The target is antibiotic biosynthesis monooxygenase from Propionibacteriales.

Target sequence: MLVISRFRYDEDLADRAQAELESCVSHLSLCTGYLRGTIARALDDQTLWVLTTSWEHVGAYRRAMSSYQIKMHVVPLLSYAIDEPSAYEVIFGEGATVPNEVKARGDDS

Starting nanobody sequence: QVQLVESGGGSVQPGESLRLSCQASGRDSDILIFAWYRQAPGKQRELVARIFFNGSEIYGDSAWGRFTISRDNTRNTVYLQMTSLNVEDTAVYYCNGFPLDLPALLRFAHYWGRGTQVTVSS

Predicted structure:
Amino acid sequence: MLVISRFRYDEDLADRAQAELESCVSHLSLCTGYLRGTIARALDDQTLWVLTTSWEHVGAYRRAMSSYQIKMHVVPLLSYAIDEPSAYEVIFGEGATVPNEVKARGDDS
Amino acid sequence: QVQLVESGGGSVQPGESLRLSCQASGRDSDILIFAWYRQAPGKQRELVARIFFNGSEIYGDSAWGRFTISRDNTRNTVYLQMTSLNVEDTAVYYCNGFPLDLPALLRFAHYWGRGTQVTVSS
Repeated sequence: MLVISRFRYDEDLADRAQAELESCVSHLSLCTGYLRGTIARALDDQTLWVLTTSWEHVGAYRRAMSSYQIKMHVVPLLSYAIDEPSAYEVIFGEGATVPNEVKARGDDS
Repeated sequence: QVQLVESGGGSVQPGESLRLSCQASGRDSDILIFAWYRQAPGKQRELVARIFFNGSEIYGDSAWGRFTISRDNTRNTVYLQMTSLNVEDTAVYYCNGFPLDLPALLRFAHYWGRGTQVTVSS
């Protein structure tokens, strides 16, 4: 499962953007079922930042978002994220469901 | 779906006070972050104040020292106490809510009220 969040920061706030987003990843990385996270900035727009995280399944992500530590340290920043779809099922590529494992009853997929 | 309904707007003279209220209702209507925004005619909507479910508060520059945000979690309600009002405070004031739980929300959407008019004139 993949989560994408995008944020606007003025160009003179780049250090704050990096620090805030790194703090979010640090808290998320302690959650059960967290796999990886990446912070990036648009090549043609220095004000546009993206946070991508991947999770074992949607249940792990939902549990993380319900925890006190995440509500205190991560969700305040997420409330500033651009209002757009954020949660994605991986259909193809890394983290996609293996076809032979689909028969295993898809309890979490 | 959450509905936000503002009340308490009106006309006052400079130096007077007003208290705005906003109540959240509907299924899964608990709010993690309440906020007040305002928009004067011909201007961009601006942040007035935010309050987190733990009581932490953030104020916009225009509200500093004059306005107080508070919340009553048992009534799912946010308040804005405005004092020392002046003509520059004339605007439509909007309630904003970010939900407490996201299990059904797959985006970072806010709820918005319809707004309440505040008019300060001498």

All structures and binding outcomes described here come from computation, and none has been measured.

## Candidate 1

Problem: The swaps are Leu106→Thr + Arg107→Gln, in the binder's CDR3 loop. Leu106 hydrogen-bonds through its backbone to target Ser86. Arg107 forms a salt bridge with target Asp83 and lies against Glu84 and Pro85. How will two neutral, polar replacements fare?

Solution: The candidate is far inferior by the score, and no reliable binding pose emerges. Changing both neighbours may unsettle this stretch of loop, though their effects cannot be separated. The starting design remains the reference.

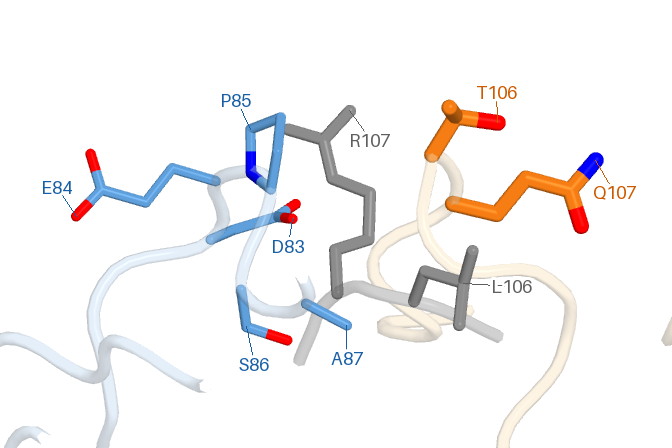
Leu106→Thr + Arg107→Gln overlaid on the earlier pose near target residues Asp83 to Ala87, with old side chains gray, new ones orange and target residues blue. Dashes in these pictures mark polar contacts in a single prediction; the text counts only contacts that most of the models share.

## Candidate 2

Problem: Binder Leu32, in CDR1, rests on target Val75, and binder Phe52, in CDR2, on target Pro76. What follows from Leu32→Asp + Phe52→Tyr?

Solution: The pair is predicted to be helpful and enters the reference. Tyr52 stays on target Pro76, while Asp32 only grazes target Lys71 and Val75. Binder Phe53 gains contact with target Tyr68, and binder Phe98 with target Leu78, although CDR3 loses its bonds to target Lys71. Better aromatic packing may explain the gain, but neither swap alone can be credited.

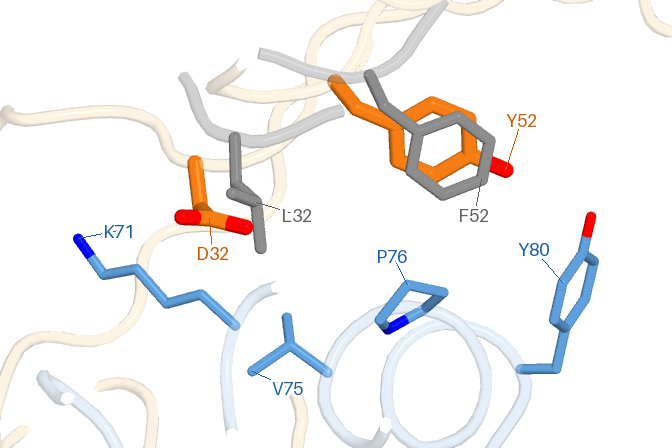
Leu32→Asp + Phe52→Tyr beside target Lys71, Val75, Pro76 and Tyr80.

## Candidate 3

Problem: Asn54→Gly removes a CDR2 side chain that leans on target Met72. What does that do?

Solution: The result is superior by the score, so Gly54 is kept. It hardly reaches Met72, but hydrogen bonds appear from binder Tyr52 to target Tyr80 and from binder Arg107 to the backbone of target Asp83. Glycine's backbone freedom may let the loop seat its neighbours better.

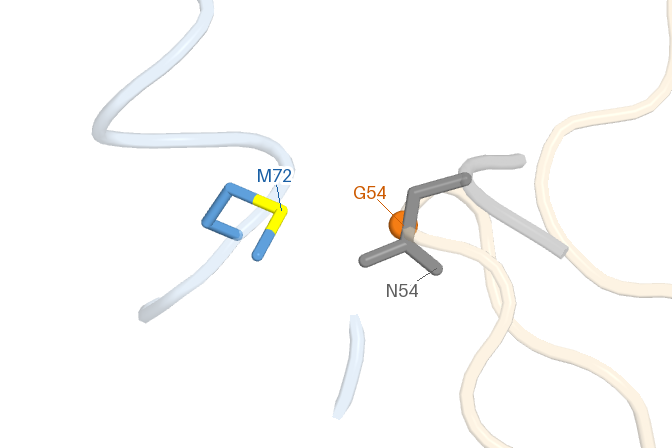
Asn54→Gly next to target Met72.

## Candidate 4

Problem: Binder Asp28, in CDR1, has no lasting target contact, while binder Arg107 bonds to target Asp83 and touches Glu84 and Pro85. How does Asp28→Ile + Arg107→Asn compare with the reference?

Solution: It is predicted to be very harmful and is dropped. With no dependable pose, there are no new contacts to explain the result or assign it to either swap.

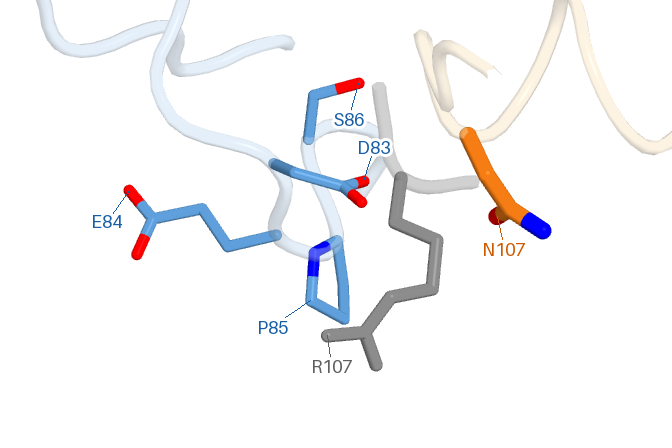
Arg107→Asn with target Asp83, Glu84, Pro85 and Ser86.

## Candidate 5

Problem: Phe53→Asp + Phe98→Tyr alters two binder rings. Phe53, in CDR2, covers target Tyr68, Lys71 and Met72, and Phe98, in CDR3, meets target Val75, Leu78 and Ser79. Does more polarity suit this helical surface?

Solution: This design is much inferior by the score, cannot be placed with confidence and is set aside. Aspartate removes a broad nonpolar face, and tyrosine may bury a hydroxyl without a partner. Either could be responsible.

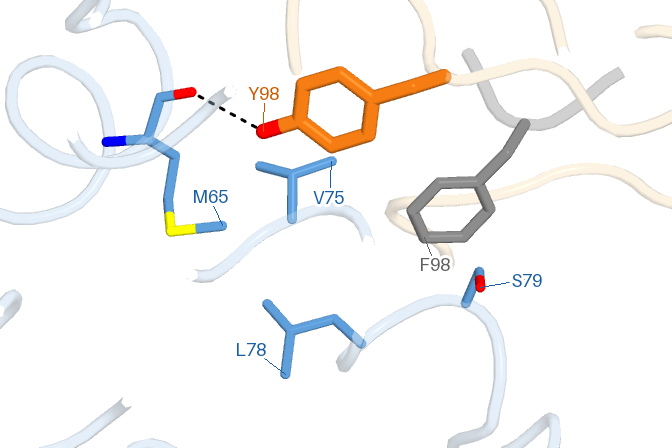
Phe98→Tyr among target Met65, Val75, Leu78 and Ser79.

## Candidate 6

Problem: Binder Gly54 skims target Met72. Binder Leu105, in CDR3, sits against target Tyr61 and Met65, with a backbone hydrogen bond to target Ser86. What comes of Gly54→Asp + Leu105→Asn?

Solution: The swaps are predicted to be strongly harmful, and the reference stands. The binder shifts, leaving Asn105 without a steady partner and Asp54 just brushing target Tyr68. Binder Tyr52 and Phe53 lose packing too. The cause may be lost flexibility at 54, lost hydrophobic contact at 105, or both.

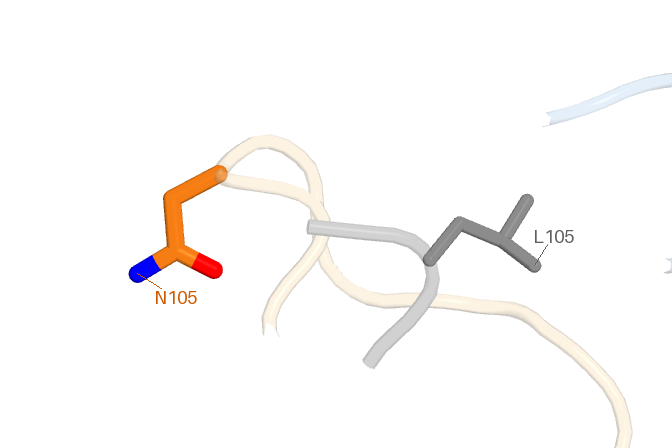
Leu105→Asn, with the old binder overlaid on the new pose and no target residue near enough to draw.

## Candidate 7

Problem: Asp28→Ile now comes alone, making a charged CDR1 residue hydrophobic where it has no regular target partner. What is the effect?

Solution: It is predicted to be harmless but no real gain, and is not carried forward. Ile28 also finds no partner, probably explaining the tie, although binder Leu100 picks up target Val75. This suggests that candidate 4 suffers from Arg107→Asn, at least in that combination.

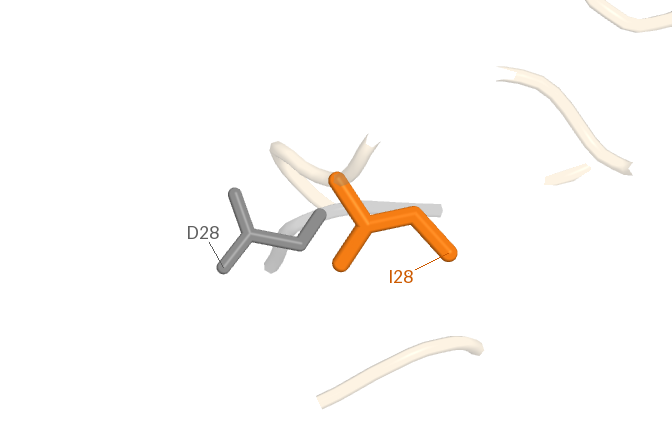
Asp28→Ile, with no target residue within drawing range.

## Candidate 8

Problem: In CDR3, Leu100 touches target Lys71, and Phe108 nestles among target Ser5, Leu78, Ala81 and Ser86. Leu100→Phe + Phe108→Ala adds one ring and removes another. How does the trade turn out?

Solution: By the score it is far inferior, with no trustworthy pose, and it is discarded. Alanine probably leaves the space around position 108 unfilled, though crowding at 100 could also contribute.

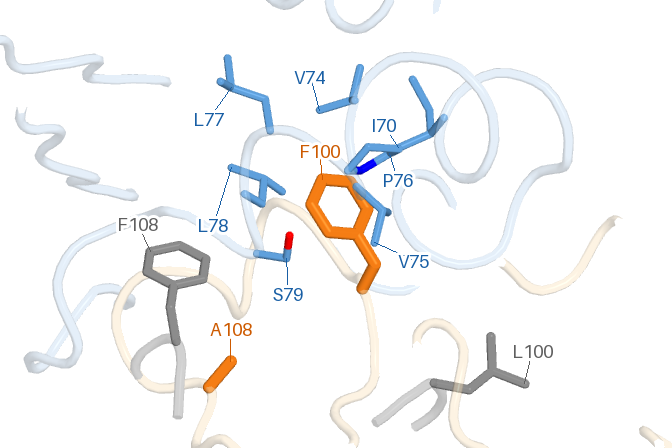
Leu100→Phe + Phe108→Ala overlaid on the earlier pose, near target Ile70 and Val74 to Ser79.

## Candidate 9

Problem: Leu100→Arg + Arg107→Tyr moves a positive charge along CDR3. Leu100 lies against target Lys71, and Arg107 pairs with target Asp83. What does relocating the charge do?

Solution: The combination is predicted to be very harmful, so the reference holds. Tyr107 still touches target Glu84 and Pro85 but makes no bonds to Asp83, and Arg100 scarcely reaches target Lys71. The pose moves, and binder Arg50 and Tyr52 lose their hydrogen bonds to target Tyr80. Repulsion from the lysine and unreplaced bonds at 107 are plausible causes.

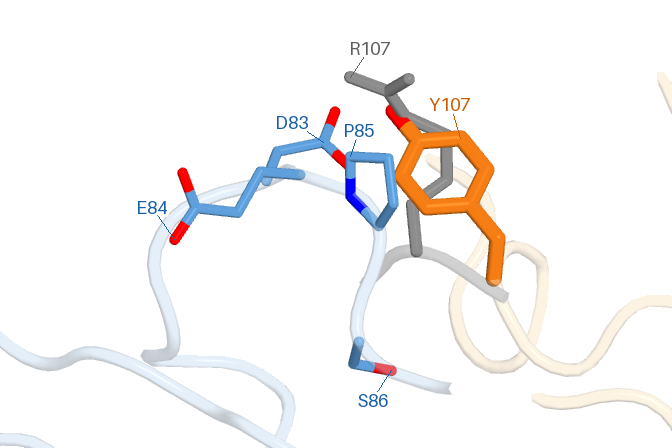
Arg107→Tyr beside target Asp83, Glu84, Pro85 and Ser86.

## Candidate 10

Problem: Leu100→Val + Arg107→Asn shortens the same two binder residues, which contact target Lys71 and the target's Asp83 to Pro85 loop, respectively. How does this version fare?

Solution: It is superior by the score and becomes the reference. Val100 rests on target Val75, while Asn107 touches target Pro85 and hydrogen-bonds to the backbone of Ser86 and Ala87. Binder Asp101 gains bonds to target Ser66 and Lys71, and the binder's Leu102 backbone bonds to target Arg62. In exchange, binder Leu106 releases target Ser86, and binder Phe108 leaves target Ser5.

Since Asn107 also appears in the far inferior candidate 4, its value seems to depend on context. Valine may let CDR3 settle where asparagine can find new partners.

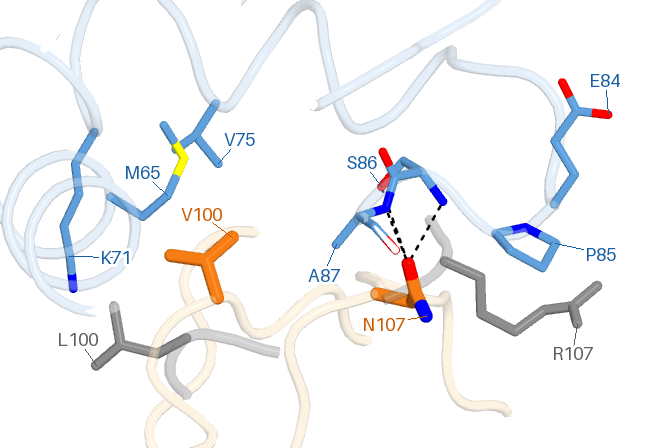
Leu100→Val + Arg107→Asn with target Met65, Lys71, Val75 and Glu84 to Ala87.

## Candidate 11

Problem: In the new reference, binder Ala104 lightly touches target Arg62, and binder Phe108 sits against target Tyr61, Met65 and Leu78. What happens with Ala104→Thr + Phe108→Arg?

Solution: These swaps are predicted to be highly harmful and are not kept. No convincing pose is found. Putting a charge into a hydrophobic patch is a likely cause, but this pair cannot rule out the threonine.

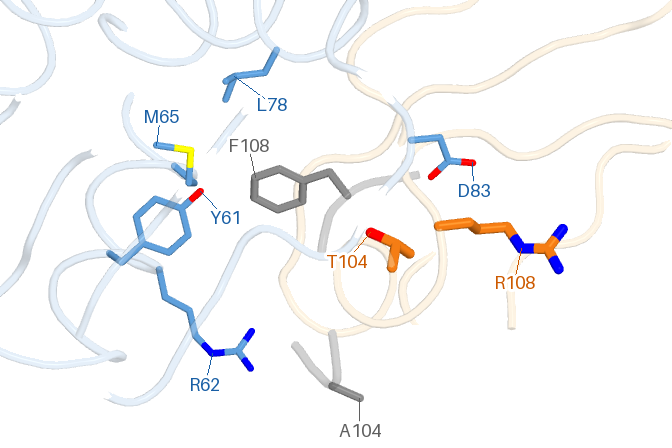
Ala104→Thr + Phe108→Arg overlaid on the earlier pose, with target Tyr61, Arg62, Met65, Leu78 and Asp83.

## Candidate 12

Problem: Phe108→Arg is tried by itself. Can arginine's long side chain stand in for the ring against target Tyr61, Met65 and Leu78?

Solution: The single swap is far inferior by the score, and Phe108 stays. Arg108 hydrogen-bonds to target Ser5, Tyr61 and Ser86 and still touches Leu78, but binder Asp101 loses its salt bridge to target Lys71. The new bonds probably cannot repay the cost of losing the ring and pulling a charge out of water.

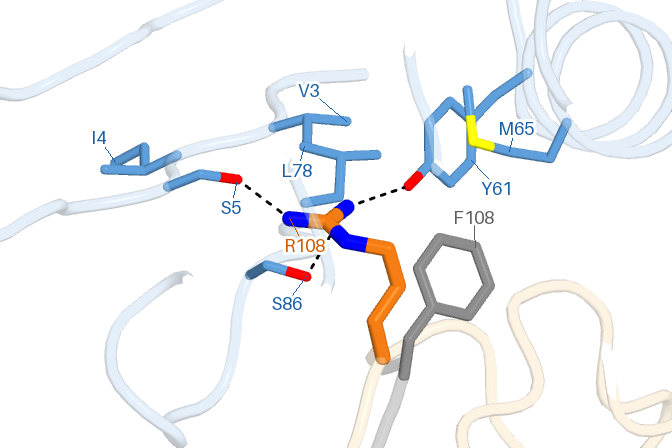
Phe108→Arg among target residues including Ser5, Tyr61, Met65, Leu78 and Ser86.

## Candidate 13

Problem: Ile58→Glu + Phe108→Arg changes a CDR2 residue with no consistent contact, along with the ring facing target Tyr61, Met65 and Leu78. Does the added acid alter the picture?

Solution: The pair is predicted to be very harmful and is left behind. Glu58 hydrogen-bonds to target Tyr80, and Arg108 to target Ser5 and Ser86, but CDR3 loses bonds to target Ser66 and Arg62. An extra polar contact elsewhere apparently cannot replace the ring's packing.

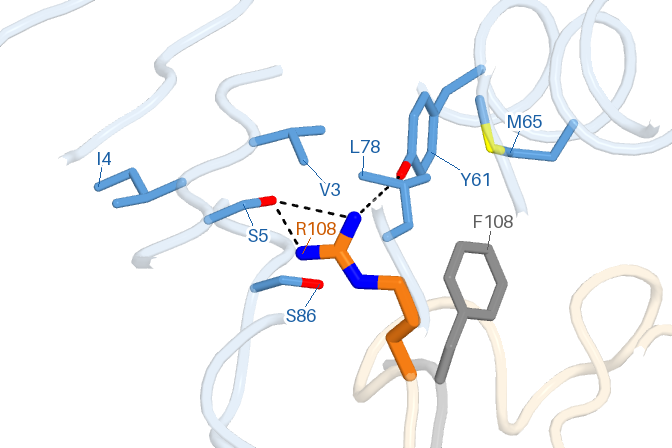
Phe108→Arg in this pair, near target Ser5, Tyr61, Met65, Leu78 and Ser86.

## Candidate 14

Problem: Binder Ala109 only just reaches target Asp83, while its neighbour Phe108 occupies the hydrophobic patch. What does Phe108→Arg + Ala109→His yield?

Solution: It is much inferior by the score, leaving the reference unchanged. His109 hydrogen-bonds to target Asp83, but Arg108 retains only target Leu78, and the salt bridge from binder Asp101 to target Lys71 disappears. The missing phenylalanine is again the likeliest explanation.

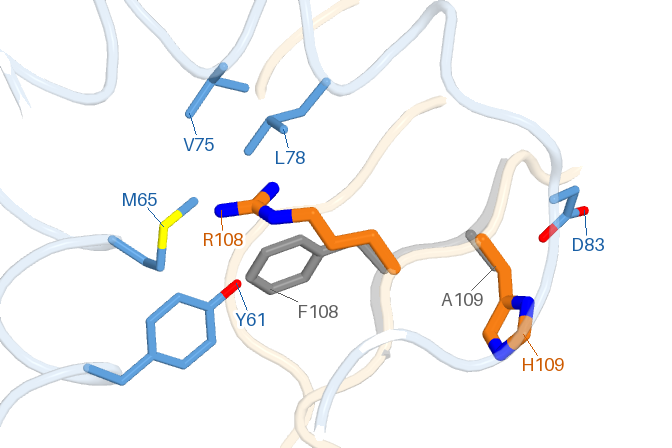
Phe108→Arg + Ala109→His with target Tyr61, Met65, Val75, Leu78 and Asp83.

## Candidate 15

Problem: Binder Leu105 now makes only glancing contact with target Arg62. Leu105→Asp offers that arginine an opposite charge. What is the result?

Solution: The swap is predicted to be strongly harmful and is rejected. Asp105 finds no stable partner, and the binder shifts, losing CDR2 contacts with target Tyr68, Pro76 and Tyr80. Leucine's slight contact does not explain so large an effect. It may support the loop's shape, which would also fit candidate 6.

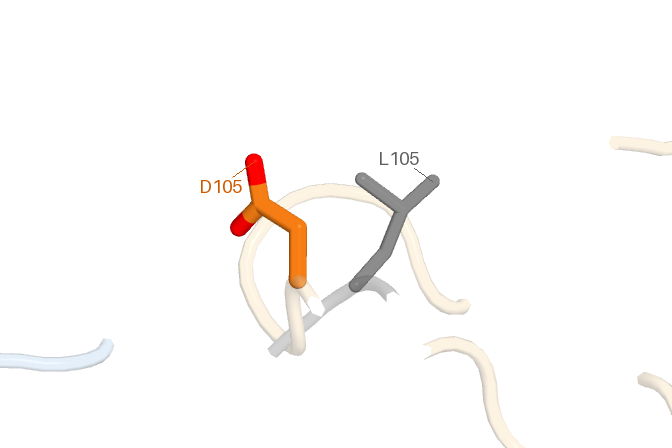
Leu105→Asp, with no target residue close enough to show.

## Candidate 16

Problem: The backbone of binder Pro103, in CDR3, hydrogen-bonds to target Arg62. How does Pro103→Asp fare beside that positive charge?

Solution: This candidate is far inferior by the score and is not adopted. Asp103 merely brushes target Arg62, and binder Asp101 loses its salt bridge to target Lys71. Proline's rigidity probably holds the backbone in position to bond.

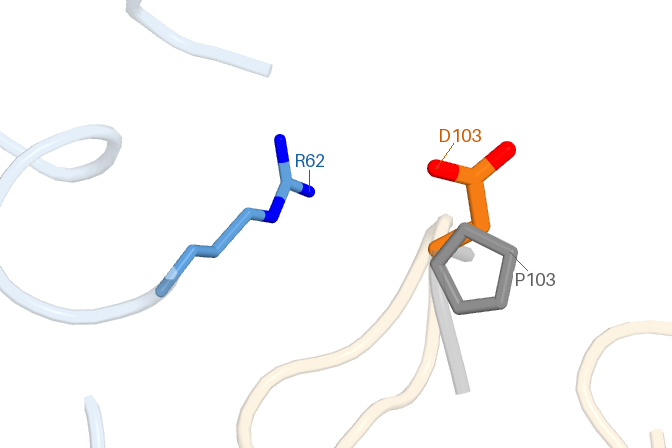
Pro103→Asp beside target Arg62.

## The resulting design

The best design is candidate 10, carrying Leu32→Asp + Phe52→Tyr + Asn54→Gly + Leu100→Val + Arg107→Asn. It is far superior to the start by the score, and its interface is predicted with moderate confidence.

Final sequence: QVQLVESGGGSVQPGESLRLSCQASGRDSDIDIFAWYRQAPGKQRELVARIYFGGSEIYGDSAWGRFTISRDNTRNTVYLQMTSLNVEDTAVYYCNGFPVDLPALLNFAHYWGRGTQVTVSS

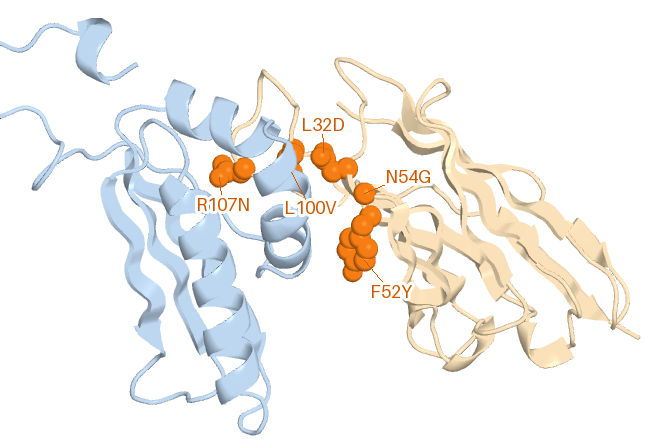
The whole final complex, with the target pale blue, the binder pale orange and side chains that differ from the start as orange spheres.

## What the target wants

The predictions favor aromatic and other nonpolar side chains against the target's helices. Binder Phe108, on target Tyr61, Met65 and Leu78, has the clearest support. Binder Phe98, Val100 and Ile33 gather around target Val75, and binder Phe53 covers target Tyr68, Lys71 and Met72. Binder Tyr52 rests on target Pro76, with a flexible glycine favored nearby at 54.

Polar contacts surround this core in the model. Binder Asp32 and Asp101 pair with target Lys71, binder Arg50 and Tyr52 bond to target Tyr80, and binder His110 bonds to target Ser79. Binder Asn107 reaches the backbone of target Ser86 and Ala87, but is favored here only alongside Val100.

The predictions argue for keeping the binder's Pro103 and Leu105, and against aspartate at either, despite the nearby target Arg62. They also disfavor making binder positions 53 and 98 more polar together, and trading the ring at 108 for arginine, even when that adds hydrogen bonds.